The target is a bacterial IPT/TIG domain-containing protein, of which the sequence used here may be a single domain. The site combines β-strand residues with neighbouring loops, and offers charged side chains, nonpolar patches and backbone groups available for hydrogen bonding.

Target sequence: MAVGSSPTVTDISPNSGPAAGGTTVTITGTNFTGAREVDFGNSPATSFTVVSATEVTAVSPAGSGAVDVTVATPSGRSATSAADRFTYGSASVPPFASVLGYHEVAADGGVFSFNAPFFGSMAGKPLD

The binder is a nanobody (VHH) of 120 residues.

Starting sequence: DVQLVESGGGLVQPGGSLRLSCAASGDISSIDRMGWYRQAPGKQRELVATITNDGTIRYADSVKGRFTISRDNAKNTVYLQMNSLRPEDTAVYYCNARQLVSPFGGVFYWGQGTLVTVSS

Folding the sequences together gives this model.
Amino acid sequence: MAVGSSPTVTDISPNSGPAAGGTTVTITGTNFTGAREVDFGNSPATSFTVVSATEVTAVSPAGSGAVDVTVATPSGRSATSAADRFTYGSASVPPFASVLGYHEVAADGGVFSFNAPFFGSMAGKPLD
Amino acid sequence: DVQLVESGGGLVQPGGSLRLSCAASGDISSIDRMGWYRQAPGKQRELVATITNDGTIRYADSVKGRFTISRDNAKNTVYLQMNSLRPEDTAVYYCNARQLVSPFGGVFYWGQGTLVTVSS
Repeated sequence: MAVGSSPTVTDISPNSGPAAGGTTVTITGTNFTGAREVDFGNSPATSFTVVSATEVTAVSPAGSGAVDVTVATPSGRSATSAADRFTYGSASVPPFASVLGYHEVAADGGVFSFNAPFFGSMAGKPLD
Repeated sequence: DVQLVESGGGLVQPGGSLRLSCAASGDISSIDRMGWYRQAPGKQRELVATITNDGTIRYADSVKGRFTISRDNAKNTVYLQMNSLRPEDTAVYYCNARQLVSPFGGVFYWGQGTLVTVSS
């Protein structure tokens, strides 16, 4: 893996999604090889896949407002611009919806996703 | 899958201390970063501190000098020592872990959260 220039983001699609998260966003740009982080504002993506040096896909986390989607590699983090702006829908649907099992990831997406786990099956798990 | 279980939250007076713990279990071999985020009522979740397997540590500016993150690799547990607590530190604190997946990508796991309340 040659160390290159910092990544850049030139487009994201879609550029909006529900506050509960779960939107698969295609991120187009440059220098994505070796990416280890994709952030929607201050929150990491639920997951991401580096498809190529010019394409990353990521699943949006729960959030609100308009945020910059950035990609980070060992060479740096992408600069923010209008091209990376992702807009969440209205502040939720109560937090319960953001934890419903849709899922998605195993804590949130396998059979027991954020919004599907058995309530009361694990100590300390929040109820929505 | 990866499970994260937080503990150590509670009620504490300003100036006090708490130590949070987060134990990771399950398919943990590819976890390369663990950390803490917090969410106060009506605010967005924010990063508090992270520690990577190579020992790199990052803190939010608001907690530098007061909070210390550490990791016990033998127990797959990360700790957050919180000193000189202030009312603005009141939040639900969430453990977070990054799992790298082959060939190129990652998944982030969250615990259920532990409430820290700082008030007289």

Residues are numbered sequentially along each chain rather than by an antibody scheme. All structures and binding effects described here are computed, and none has been measured.

In the starting model, the binder's CDR3 runs alongside a target strand, with F104, G106 and F108 forming backbone hydrogen bonds to target V50, F48 and T46, respectively. Binder R98 meets target R36, and R33 forms a salt bridge with target E37. From the framework, Y37 and W110 rest against target P44, while Q44 hydrogen-bonds to target S64. Each mutant is made from, and compared with, the best design so far, called the working design.

## Mutant 1: R98D

Binder R98, in CDR3, hydrogen-bonds to the backbone of target R36 and lies against that residue, bringing like charges together. R98D substitutes a short, acidic side chain.

The predicted grip on the target loosens sharply, and the mutation is discarded. No reliable binding geometry emerges. Although aspartate complements the charge of R36, it lacks arginine's reach and hydrogen-bond donors, which probably matter more here than the repulsion.

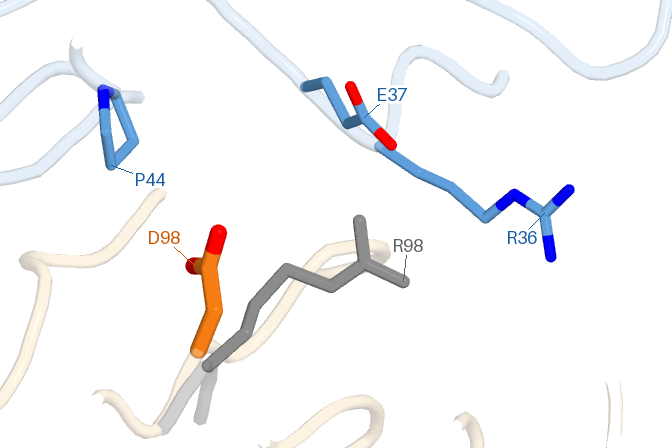
R98D near target R36, E37 and P44, with the old side chain in gray, the new one in orange and target residues in blue. In every panel, a dashed line is a polar contact in that particular model; the text follows the consensus of the predictions, so the two can differ.

## Mutant 2: R98K

R98K keeps a long, positively charged side chain at the binder position that contacts target R36.

This mutation greatly lowers the predicted affinity, and R98 stays. Again the binder cannot be placed with confidence, so positive charge alone appears insufficient. Arginine's flat guanidinium group can donate hydrogen bonds in several directions and stack against another arginine, a geometry that lysine may be unable to imitate.

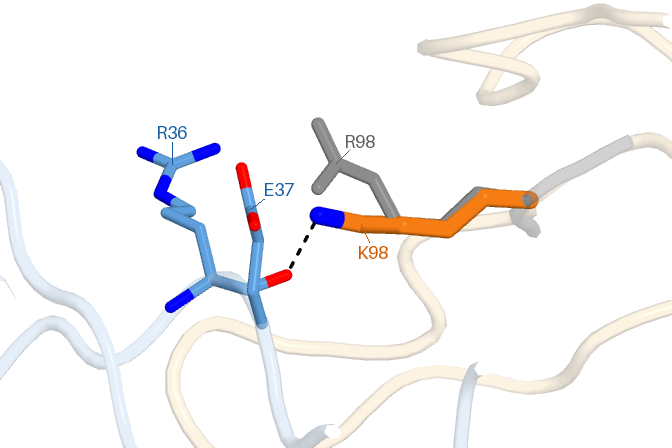
R98K beside target R36 and E37.

## Mutant 3: Y109G

Binder Y109, at the end of CDR3, has no consistent contact with the target. Y109G removes its side chain.

Computed binding is essentially unchanged, and the working design keeps Y109. G109 is likewise out of contact, although the binder moves somewhat and its R58 gains a salt bridge with target E37. The tyrosine seems to contribute little, and the added ion pair brings no evident net benefit.

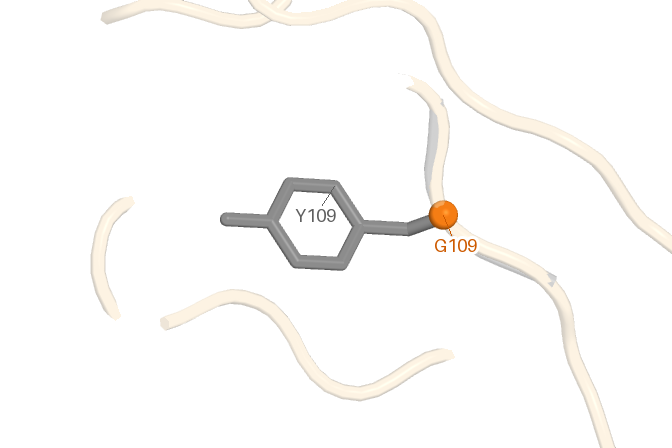
Y109G, with no target residue close enough to be drawn.

## Mutant 4: I31V

Binder I31, in CDR1, also makes no lasting target contact. I31V shortens it by a methyl group.

Relative to the working design, the mutant is predicted to bind better, and I31V is carried forward. V31 remains off the interface, but the binder settles differently and its F108 now touches target E37. Any benefit is presumably indirect, perhaps through the seating of the loops, since contacts at position 31 do not explain it.

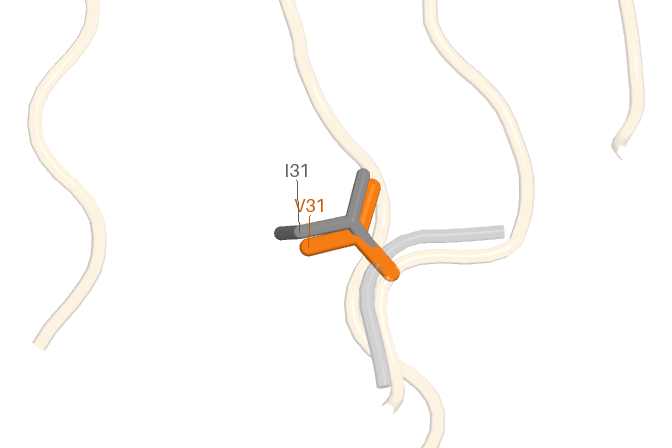
I31V, with no target residue near enough to appear.

## Mutant 5: R98K/F104S

This mutant combines lysine in place of binder R98, the partner of target R36, with serine in place of CDR3 residue F104, whose backbone bonds to target V50.

The modelled hold on the target becomes far weaker, and neither mutation is kept. The complex has no dependable arrangement. R98K was already very damaging alone and could account for the loss, so little can be concluded about serine at 104.

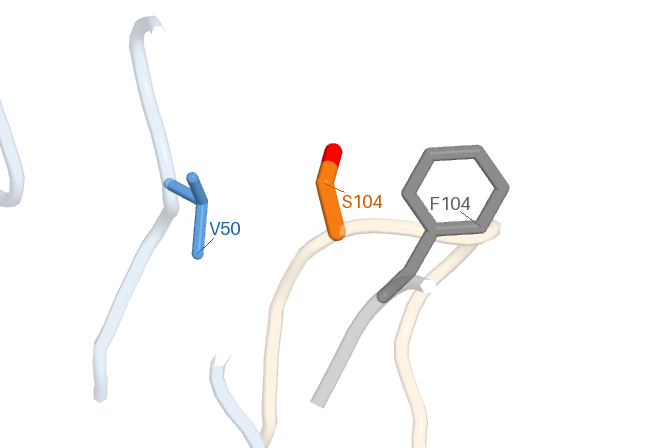
F104S beside target V50.

## Mutant 6: L100Y/F108S

In CDR3, L100 lies against target R36. F108 touches target E37, P44 and F48 and shares a backbone hydrogen bond with T46. The first becomes tyrosine and the second serine.

Together the mutations lower the predicted affinity, and both are dropped. Y100 still touches R36. S108 keeps the backbone bond and rests against T46, but loses the other contacts of the phenyl ring. The binder also shifts, drawing its R98 side chain away from that of R36. Loss of the ring at 108 is a plausible cause, though the two mutations cannot be separated.

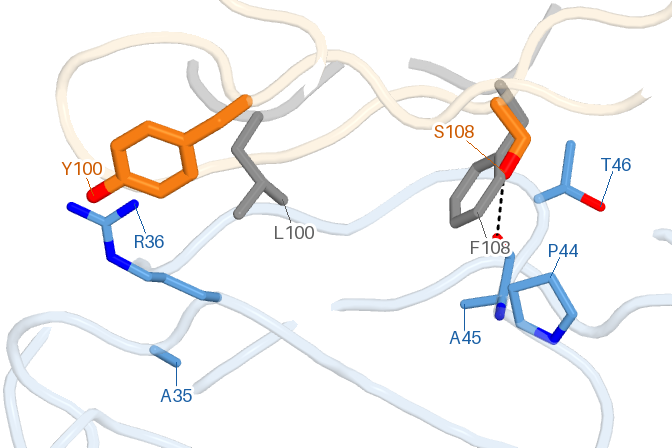
L100Y/F108S with target R36, P44 and T46 among the surrounding residues.

## Mutant 7: G106L

Binder G106, in CDR3, pairs with target F48 through a backbone hydrogen bond. G106L adds a flexible, nonpolar side chain.

The computed change in binding is a large decrease, so G106 remains. The mutant has no trustworthy docked position from which to read a cause. Leucine's particular shape may be poorly accommodated in this version of the loop.

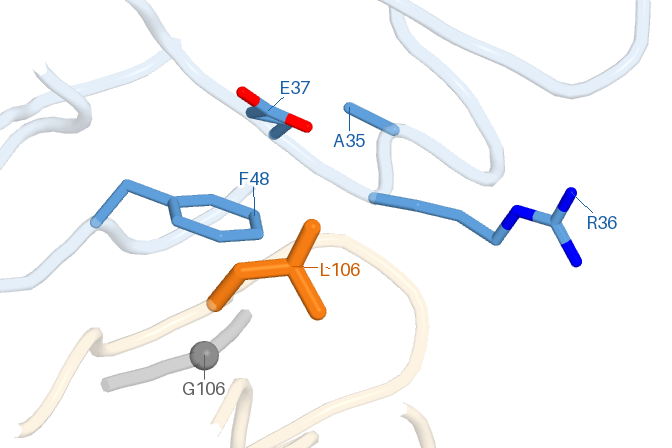
G106L near target A35, R36, E37 and F48.

## Mutant 8: F104T/G106V

Binder F104 and G106 bond through their backbones to target V50 and F48. This mutant places β-branched residues at both positions, threonine at 104 and valine at 106.

The result is a better predicted binder than the working design, and both mutations join I31V. The backbone bonds persist, while T104 now nestles against V50 and V106 against F48. With a shift of the binder, its F108 loses contact with target E37. β-branched residues favor an extended backbone, so the pair may steady the strand pairing while adding side-chain contact. Neither can be credited alone.

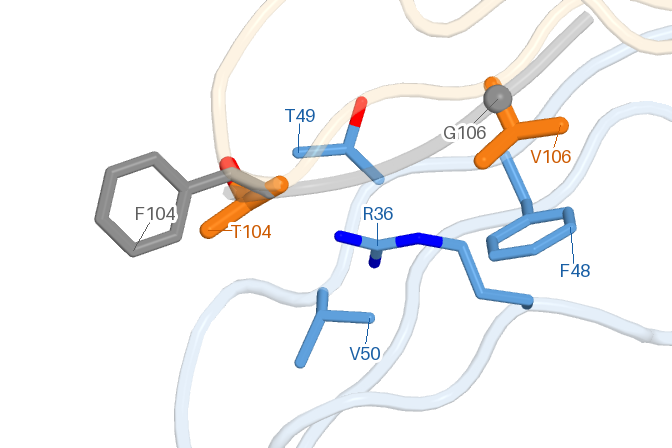
F104T/G106V alongside target R36, F48, T49 and V50.

## Mutant 9: D32N/P103I

Binder D32, in CDR1, and P103, in CDR3, each only graze target R36. The mutations neutralize the aspartate and replace the proline with isoleucine.

The predicted grip weakens greatly, and the pair is rejected. No convincing bound arrangement is found. Losing a negative charge near R36, losing proline's restraint on the loop, or both could be responsible.

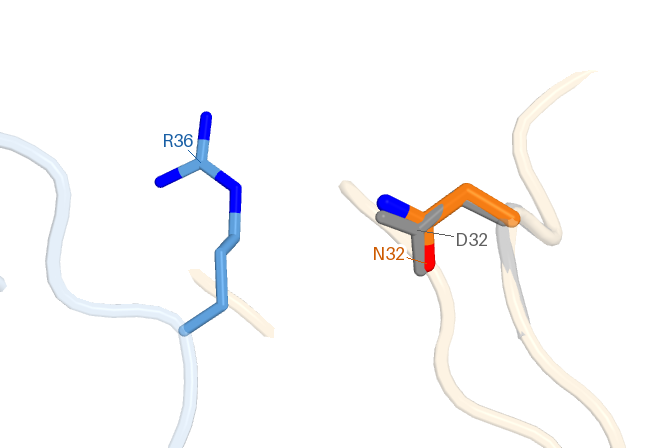
D32N near target R36.

## Mutant 10: F108H

Binder F108 now contacts target P44 and F48 and retains its backbone bond to T46. F108H substitutes a smaller, more polar ring.

This raises the predicted affinity, and H108 enters the working design. The binder adopts a different orientation, in which H108 keeps the P44 contact and the T46 bond but no longer touches F48. Histidine may preserve a flat face against the proline while better suiting partly exposed surroundings, although no new contact at this position explains the gain.

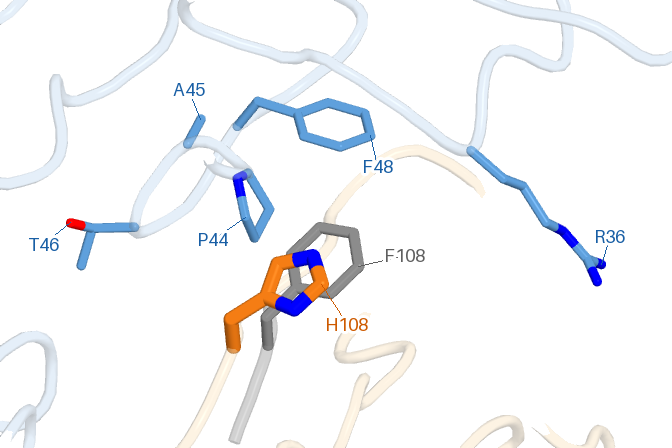
F108H among target R36, P44, A45, T46 and F48.

## Mutant 11: R33K/S102T

In the working design, CDR1 residue R33 only brushes target E37, and CDR3 residue S102 has no persistent target contact. They become lysine and threonine, respectively.

Computed binding decreases, and neither mutation is retained. The binder docks differently, with K33 forming a salt bridge to E37 and T102 still out of contact. The contacts do not explain the loss, but a gained salt bridge evidently does not ensure better predicted binding.

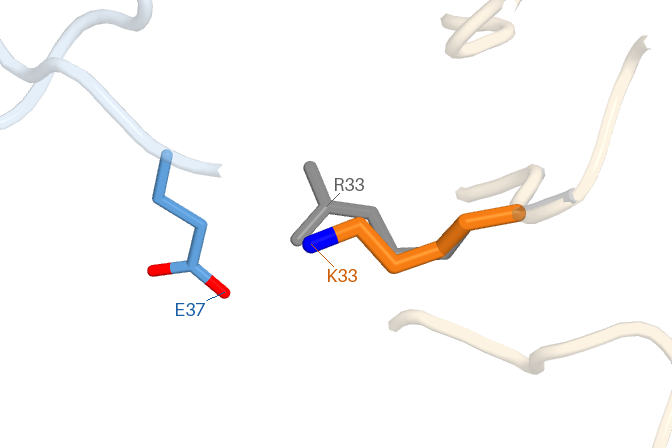
R33K beside target E37.

## Mutant 12: T104V

Binder T104 touches target V50 and bonds to its backbone. T104V exchanges the hydroxyl for a methyl group, keeping nearly the same shape.

Compared with the working design, the mutant is predicted to bind less well, so T104 stays. V104 makes the same contacts, but the binder shifts and its Q44 loses the hydrogen bond to the backbone of target S64. β-branching alone thus seems insufficient. The hydroxyl may help set the loop's position, with effects that reach the framework.

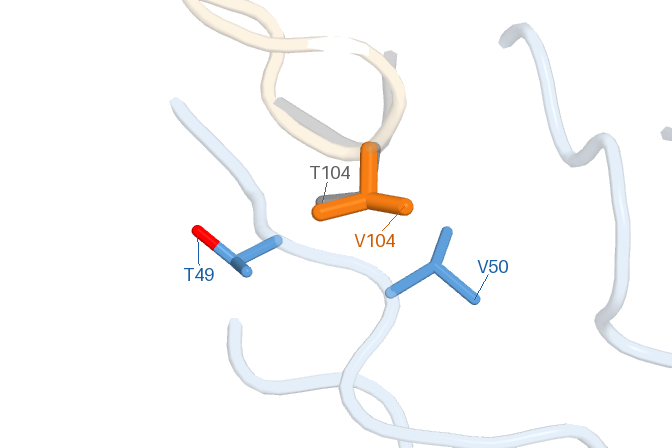
T104V next to target T49 and V50.

## Mutant 13: R98K/V106P

Binder R98 bonds to the backbone of target R36, while V106 lies against target F48 and pairs with its backbone. Lysine and proline replace them, respectively.

The modelled grip loosens drastically, and both mutations are discarded. The binder has no well-defined placement. Proline lacks the amide hydrogen used in strand pairing and may disrupt this stretch, but R98K could produce the loss by itself.

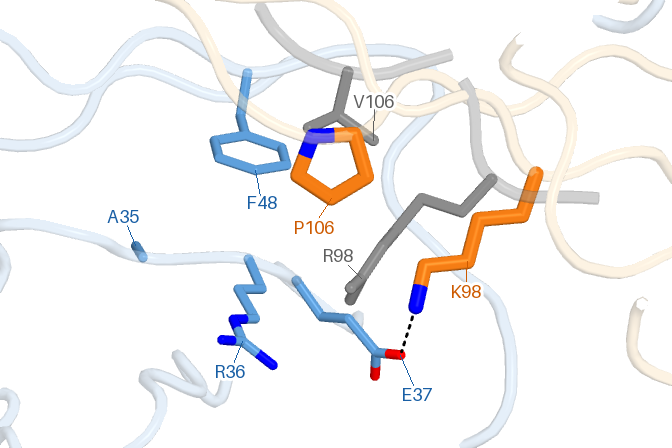
R98K/V106P near target A35, R36, E37 and F48.

## Mutant 14: D32N

In the current working design, binder D32 forms a salt bridge with target R36. D32N removes the charge with little change in size.

The mutation reduces the predicted affinity, and D32 is kept. N32 has no stable target contact, and the binder takes up another orientation. This suggests that the negative charge helps hold CDR1 at R36, perhaps also offsetting the nearby positive charge of binder R98.

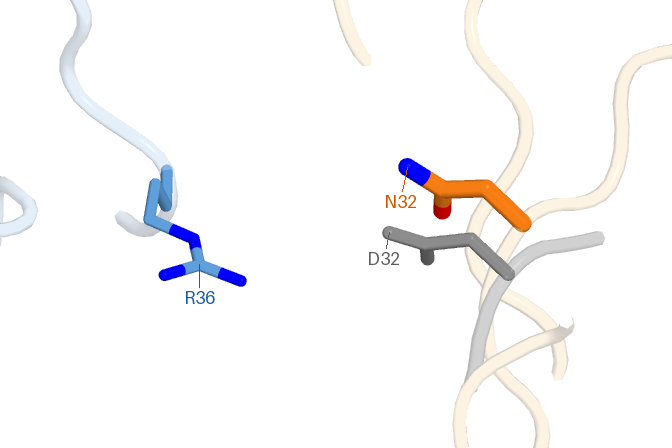
D32N with target R36.

## Mutant 15: R98Q

Binder R98 still bonds to the backbone of target R36, close to its like charge. R98Q substitutes a neutral side chain that can also donate hydrogen bonds.

Computed binding falls steeply, and R98 remains. In a differently docked complex, Q98 makes only marginal contact with R36 and the backbone bond is gone. Acidic, basic and neutral replacements have all fared badly, which points to arginine's length and guanidinium geometry as the likely requirement.

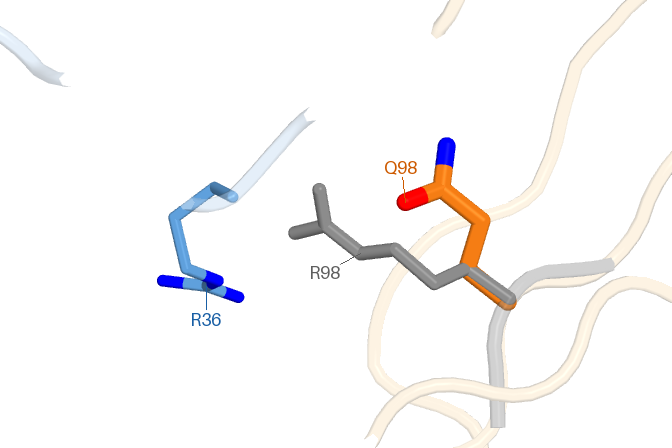
R98Q beside target R36.

## Mutant 16: V106W

Binder V106 contacts target F48 through both side chain and backbone. V106W introduces a large aromatic group.

Relative to the working design, this makes a poorer predicted binder, and V106 is retained. W106 keeps both interactions with F48 and also reaches target R36, but the binder is reoriented. The extra contact may come at the expense of the overall fit. Size alone does not explain this position, since the smaller leucine failed to dock reliably in an earlier background.

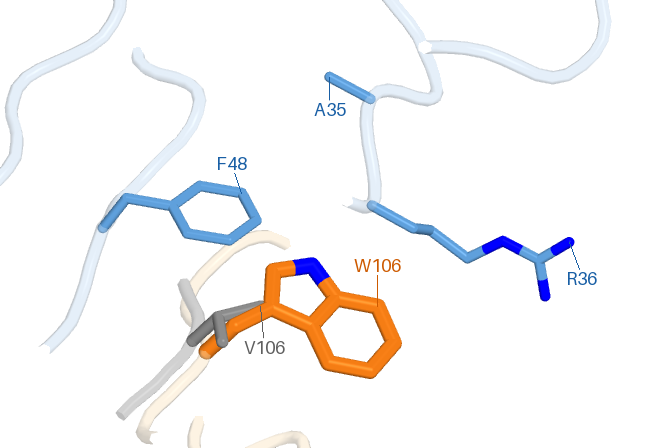
V106W near target A35, R36 and F48.

## Mutant 17: H108L

Binder H108 rests against target P44 and bonds to the backbone of T46. H108L replaces the ring with a branched aliphatic side chain.

The predicted hold on the target slackens considerably, and H108 stays. L108 keeps both contacts, and after a shift binder R33 even gains a salt bridge with target E37, so the contacts do not account for the loss. One inference, consistent with phenylalanine, histidine and the serine double mutant, is that a flat ring fits best against P44.

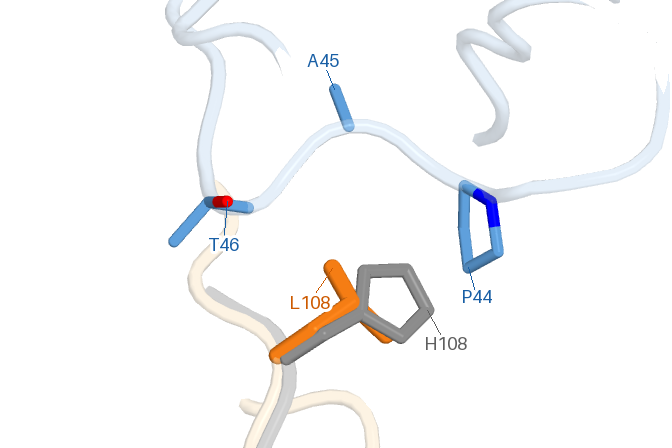
H108L beside target P44, A45 and T46.

## The final design

The best design overall is I31V/F104T/G106V/F108H. It is predicted to bind far better than the starting nanobody, and its interface is modelled with confidence.

Final sequence: DVQLVESGGGLVQPGGSLRLSCAASGDISSVDRMGWYRQAPGKQRELVATITNDGTIRYADSVKGRFTISRDNAKNTVYLQMNSLRPEDTAVYYCNARQLVSPTGVVHYWGQGTLVTVSS

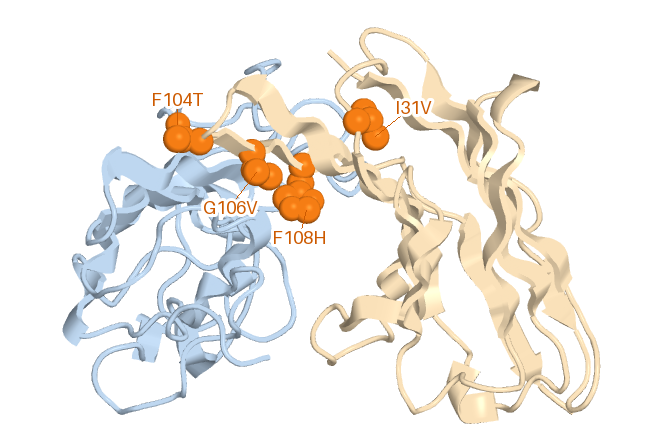
The whole final complex, with the target in pale blue, the binder in pale orange and the side chains that differ from the start as orange spheres.

## What the target wants from a binder

The predictions favor a CDR3 that pairs backbone to backbone with target V50, F48 and T46, through binder positions 104, 106 and 108. Compact, β-branched residues suit the first two, with threonine preferred over valine at 104 and valine over tryptophan at 106. Position 108 does best with a flat ring against target P44, and histidine surpasses phenylalanine.

Around target R36, the predictions favor arginine at binder position 98 despite the like charge, together with an acidic residue at 32. Valine at 31 appears to help indirectly. Other contacts in the final model are not individually tested: binder L100 with target R36, V107 with S47, R58 with E37, Y37 and W110 with P44, Q44 with S64, and Y94 with A123.

The changes to avoid, on these predictions, are replacing R98, neutralizing D32, placing leucine at 106 or 108, and adding bulk at 106. An extra contact is not enough reason to keep a mutation, since new salt bridges to target E37 accompany unchanged or weaker predicted binding.